The covered surface of the Treponema phage major tail protein (TP901-1 family) consisted mostly of β-strands. It offered an exposed strand edge for backbone pairing and, beside it, a hydrophobic patch bordered by charged side chains. The binder was a 123-residue nanobody.

Target sequence: MIAGPFESHTLNGRRFTCDADDDAKWKFGGKNNEVKPNGDGSSRVVQSRKTDSIEGVSLVIDFDKGDDEFLQDLKNSGKMFDYSGTANDGAVFAGLVQIVDDIEISFKEGTASVSLQGKIEKQGV

Starting nanobody: EVKLVESGGGLVQPGGSLRLSCAASGGIYDNYIMGWYRQTPGKQRDLVADISYSGFIRYGDSVKGRFTISRDNTKNTVYLQMNSLKPEDTAVYYCARIDLVLVGGDLIEIYYWGQGTQVTVSS

Folding the sequences together gives this model.
Amino acid sequence: MIAGPFESHTLNGRRFTCDADDDAKWKFGGKNNEVKPNGDGSSRVVQSRKTDSIEGVSLVIDFDKGDDEFLQDLKNSGKMFDYSGTANDGAVFAGLVQIVDDIEISFKEGTASVSLQGKIEKQGV
Amino acid sequence: EVKLVESGGGLVQPGGSLRLSCAASGGIYDNYIMGWYRQTPGKQRDLVADISYSGFIRYGDSVKGRFTISRDNTKNTVYLQMNSLKPEDTAVYYCARIDLVLVGGDLIEIYYWGQGTQVTVSS
Repeated sequence: MIAGPFESHTLNGRRFTCDADDDAKWKFGGKNNEVKPNGDGSSRVVQSRKTDSIEGVSLVIDFDKGDDEFLQDLKNSGKMFDYSGTANDGAVFAGLVQIVDDIEISFKEGTASVSLQGKIEKQGV
Repeated sequence: EVKLVESGGGLVQPGGSLRLSCAASGGIYDNYIMGWYRQTPGKQRDLVADISYSGFIRYGDSVKGRFTISRDNTKNTVYLQMNSLKPEDTAVYYCARIDLVLVGGDLIEIYYWGQGTQVTVSS
């Protein structure tokens, strides 16, 4: 049975089910100070805004599949990766994110707690 | 440096169809968003559709169900199939590539724009 607000999270193509006590907090970013540097010419525009974030995502992990190493490798890559999350009501959220802050592993519960920042949009609203 | 090569566009009757394409080259990032925005005189550019490298898609509300975006990562090319065109769809359509970089708590969005192509829907 589904517990918490999300059924699953997919990080860079690998799907994770949510821990039963998952209480991830969603923050939508807003516009911050806009920066429009004079680059090469008129075809390039740079903007700055606050990130969207999902804090405290609790993922059920399988150490035999190397889920802990997969998550650490994503964080260490420094590159944005594809994310999607499926809410219990069927809503889908997707975007490009990176893992921020330390990844917290619970060996007793077989879970990982991660926080994500990037650009995330609700699909099909 | 990022370069975008657009093609497609033109004049079409209401209810007709057009297909736009845009090929991207250059740049230092492999995972970026591509898409299409449109603009009418005196207004800001509005999202029509975008698609992530892995195929996650957004549509503007006014085009949902009528437009389809797709992406061929081997050609770094994005396509916009526009069906059931309406006079309200008349605009200059701009291809966009958006590179994303996190710096602390800020998201840096680097937009690269094509030169735009005119789409005109009139009887």

All structures and binding effects described here were computed, and none was measured in an experiment. Numbering runs sequentially along each chain, without an antibody scheme.

Initially, the nanobody's CDR3 paired with the backbone of target V45, Q47 and R49, while CDR1 and CDR2 lay over target M80, D82, A94 and L96.

The first step, S54Q/F56E in CDR2, was predicted to be severely damaging. Binder S54 had hydrogen-bonded to target D82, and F56 had rested against target S84 and A94. The variant could not be placed reliably, perhaps because glutamate removed aromatic packing and brought negative charge toward D82, although the mutations were not separated.

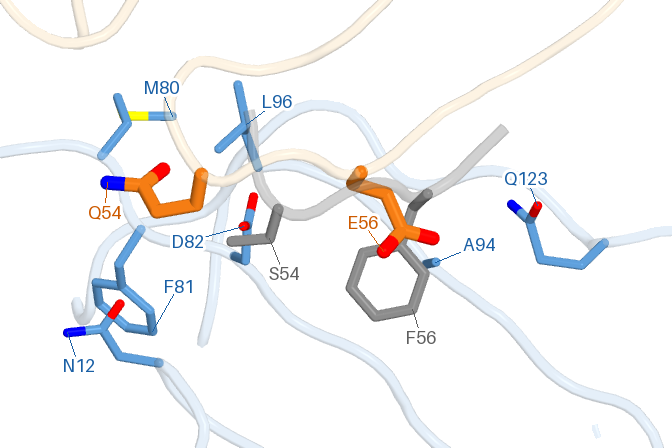
S54Q/F56E near target D82 and A94, with old side chains gray, new ones orange and target residues blue. Here and below, any dashes link polar atoms that lie close in one sampled model; the description keeps to bonds found in a majority of the models.

S54Y/E109F was expected to give a much weaker binder. In CDR3, E109 had formed salt bridges with target R49 and K119, which phenylalanine cannot make, while tyrosine put a bulky ring in place of the small serine. Either change might explain why no dependable pose emerged.

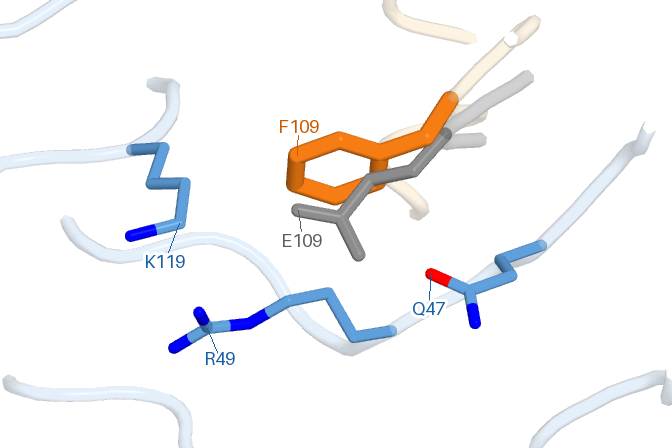
E109F beside target Q47, R49 and K119.

With L107K/Y111A in CDR3, the prediction was severe damage and an uncertain binding mode. Both original residues had paired with the target's strand edge, and L107 had also nestled against target R49, T51, G118 and K119. A lysine between two basic residues was plausibly unfavorable, though the lost tyrosine may have mattered too.

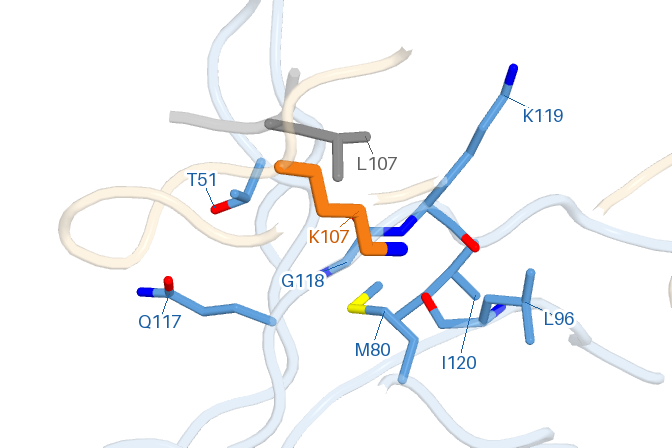
L107K, laid onto the earlier pose, near target T51, G118 and K119.

The CDR2 pair Y53R/R58N was predicted to be advantageous and was carried forward. Where the tyrosine had only grazed target D82, R53 formed a salt bridge. N58 exchanged a salt bridge with target E121 for a hydrogen bond and removed a positive charge near target K119. Binder N31 also moved its hydrogen bond from the target's M80 backbone to D82. Better charge matching probably underlay the joint gain.

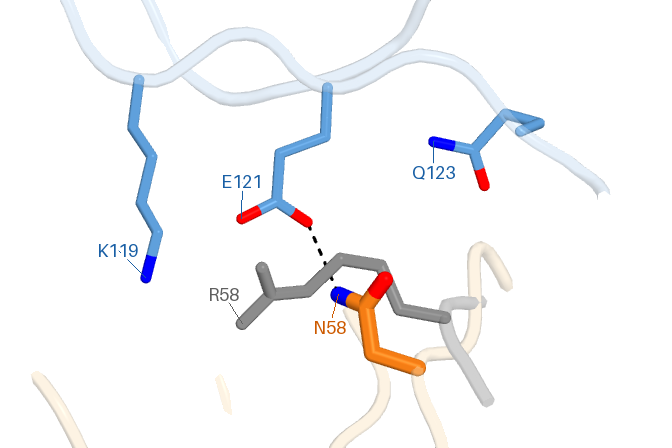
R58N beside target K119, E121 and Q123.

L100F, in CDR3, was expected to bind far more weakly than the best design so far. The leucine had sat among target M80, L96 and K119, and its replacement left no trustworthy pose. A rigid ring apparently suited this patch less well than a branched aliphatic chain.

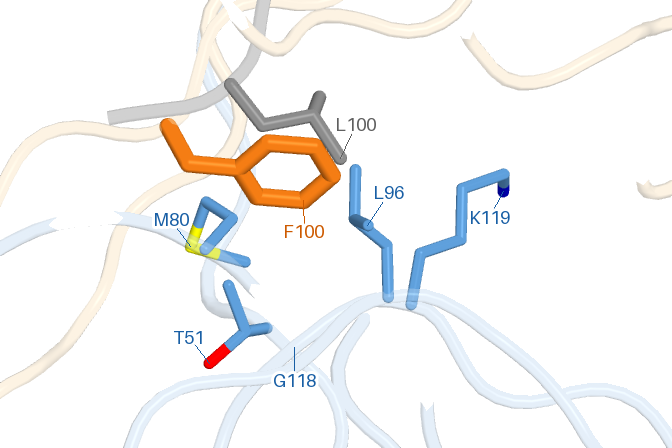
L100F among target M80, L96 and K119.

Y32H/I108R was predicted to be tolerated, without gain, and was not kept. In CDR1, histidine lost the tyrosine's marginal contact with target L96, while binder position 108 traded packing against target S48 for V46. The framework gained backbone hydrogen bonds to target N33 and V35, but its D46 approached the like-charged target E34, so the effects may have canceled.

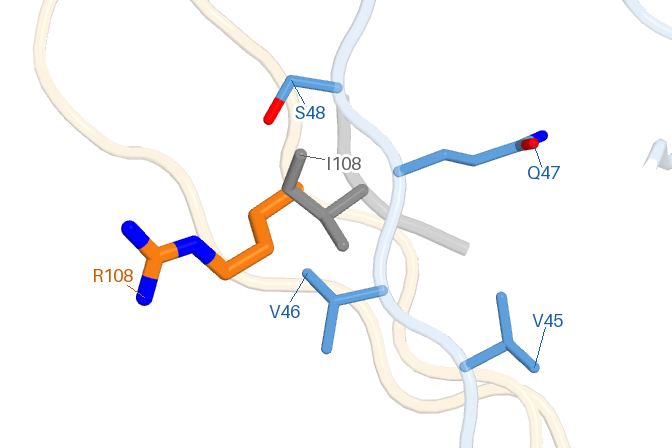
I108R alongside target V46 and S48.

A much weaker binder was expected from I33W/L102S. I33 in CDR1 had only brushed target L96, whereas L102 in CDR3 had lain against target T51, M80 and Q117. With no reliable pose, crowding by tryptophan could not be distinguished from loss of the leucine's hydrophobic contact.

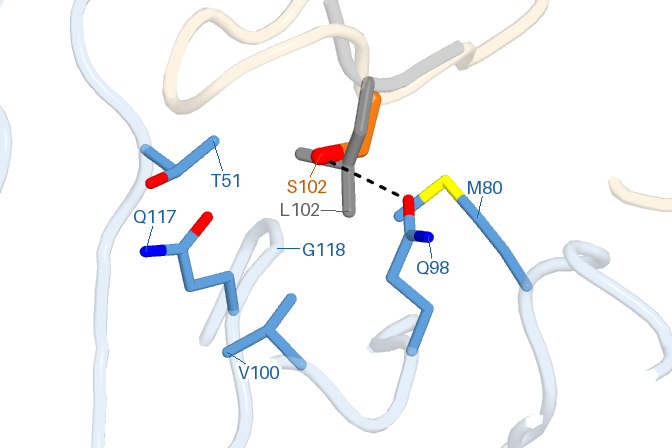
L102S near target T51, M80 and Q117.

Y111F was predicted to be advantageous, and it joined the best design so far. In the preceding model the tyrosine had merely skimmed target S43 and R44. Phenylalanine settled against target V35, V45 and Q47 and restored the backbone hydrogen bond to V45, while binder W113 gained packing against target V35 and S43. Removing the hydroxyl presumably let the ring fit this valine-rich surface more comfortably.

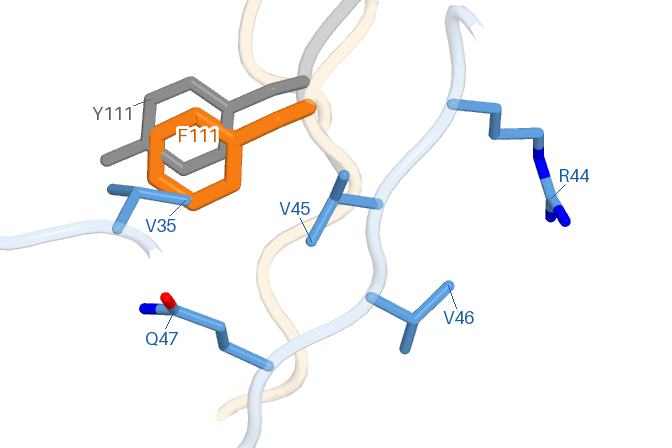
Y111F beside target V35, V45 and Q47.

The next step, E109D/F111W, was predicted to be highly damaging, and its pose was unresolved. Both positions had paired with the target strand, and E109 had reached target K119. Aspartate kept the charge with less reach, and tryptophan enlarged the ring, so either could have strained the pairing.

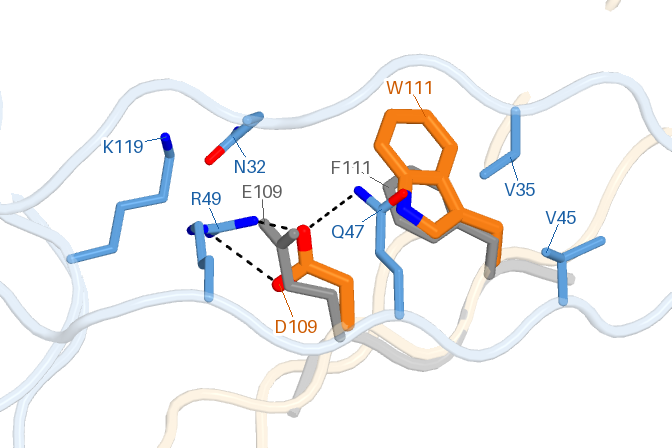
E109D/F111W near target V35, V45, Q47 and K119.

For S52T/L100F, the expectation was a far weaker binder. F100 retained the leucine's partners and added target T51 and G118, but the pose shifted. Binder N31 lost its hydrogen bond to target D82, F56 left target S84 and Q123 for D82, and T52 made no stable contact. Given its earlier result alone, L100F was the likelier cause, seemingly gaining local contact at the expense of the other loops.

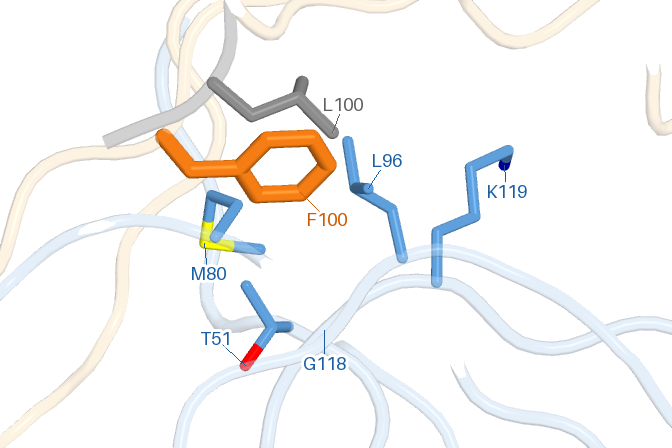
L100F with target T51, M80, L96, G118 and K119.

Severe damage was predicted for E109R/F111R, which yielded no credible pose. One arginine reversed the charge facing target K119, and the other replaced the ring lying on target V35 and V45. Repulsion and lost hydrophobic packing were both reasonable explanations.

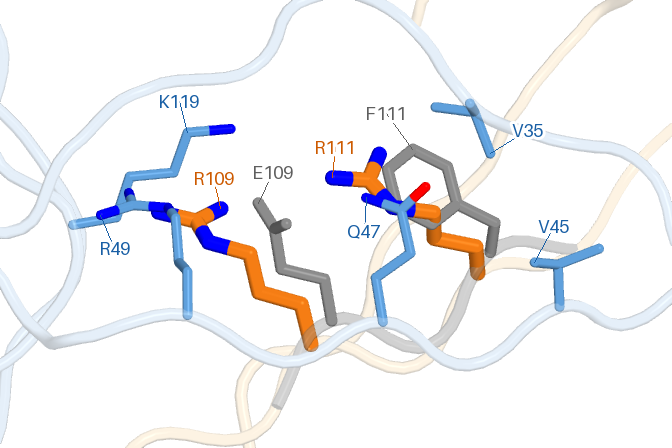
E109R/F111R, laid onto the earlier pose, near target V45, R49 and K119.

D50Q in CDR2 was predicted to be neutral and was not adopted. Glutamine replaced a like-charge approach to target E121 with a hydrogen bond, but binder N58 lost its own bond to E121, suggesting an even trade.

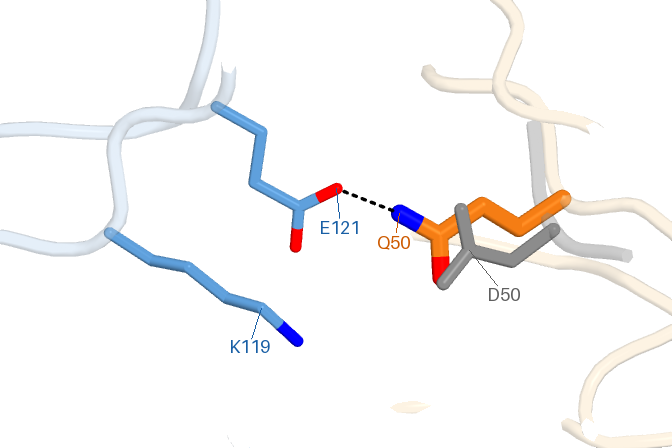
D50Q beside target K119 and E121.

S52T/S54A was expected to make a stronger binder, and both mutations were retained. Two glancing serine contacts became packing contacts, T52 against target L96 and A54 against target D82, and binder N31 regained contact with L96. Small, less polar side chains seemed to fit closely here, although neither mutation could be credited alone.

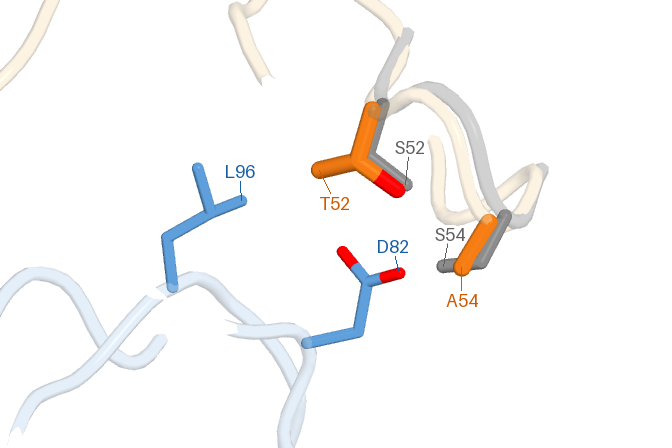
S52T/S54A beside target D82 and L96.

I108W in CDR3 was predicted to be damaging. Tryptophan kept the isoleucine's contact with target S48 and added V46, so the contacts did not explain the loss.

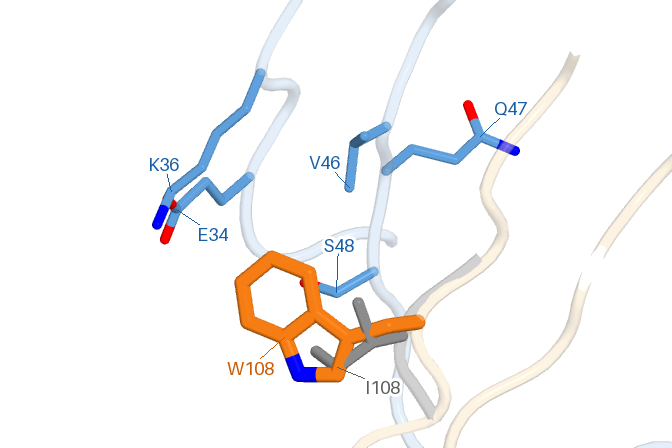
I108W alongside target V46 and S48.

D50G was predicted to be tolerated but no better, leaving the best design so far unchanged. Neither residue touched the target consistently. Elsewhere, binder E109 gained packing against target R49, while binder G105 lost a backbone hydrogen bond to target T51.

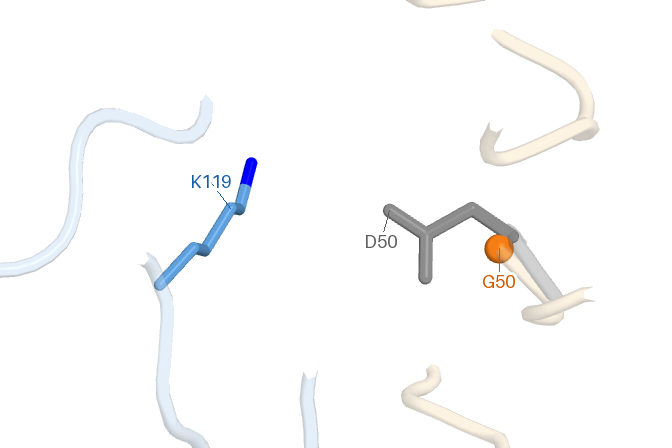
D50G near target K119.

The best design overall carried S52T/Y53R/S54A/R58N/Y111F. It was expected to be a much stronger binder than the starting nanobody, with moderate confidence in its modelled interface.

Final nanobody: EVKLVESGGGLVQPGGSLRLSCAASGGIYDNYIMGWYRQTPGKQRDLVADITRAGFINYGDSVKGRFTISRDNTKNTVYLQMNSLKPEDTAVYYCARIDLVLVGGDLIEIFYWGQGTQVTVSS

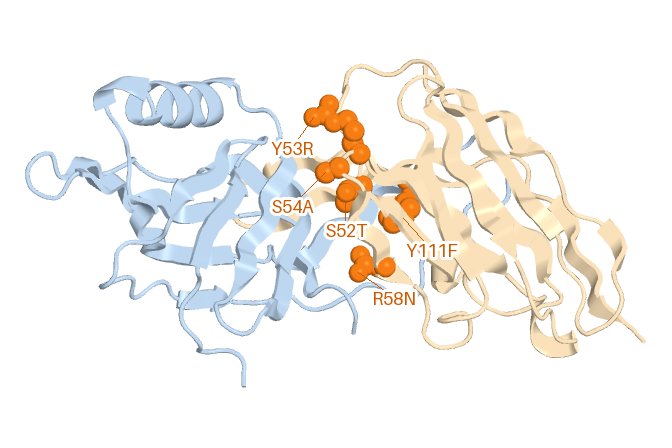
The final complex, with the target pale blue, the binder pale orange and the mutated side chains as orange spheres.

Taken together, the predictions favored a CDR3 whose positions 105, 107, 109 and 111 paired with the backbone of target T51, R49, Q47 and V45. The preferred loop had leucines at 100, 102 and 107, glutamate at 109 facing target R49 and K119, and phenylalanine at 111. In CDR2, they favored small T52 and A54 against target L96 and D82, arginine at 53 to meet D82, aromatic F56 over target S84 and A94, and neutral N58 beside target E121, though these preferences came from paired mutations. Binder position 50 was permissive. The clearest things to avoid were phenylalanine at 100 and tryptophan at 108. Paired mutations also cautioned against charge at 56, 107 or 111, added bulk at 33 or 54, and replacing E109.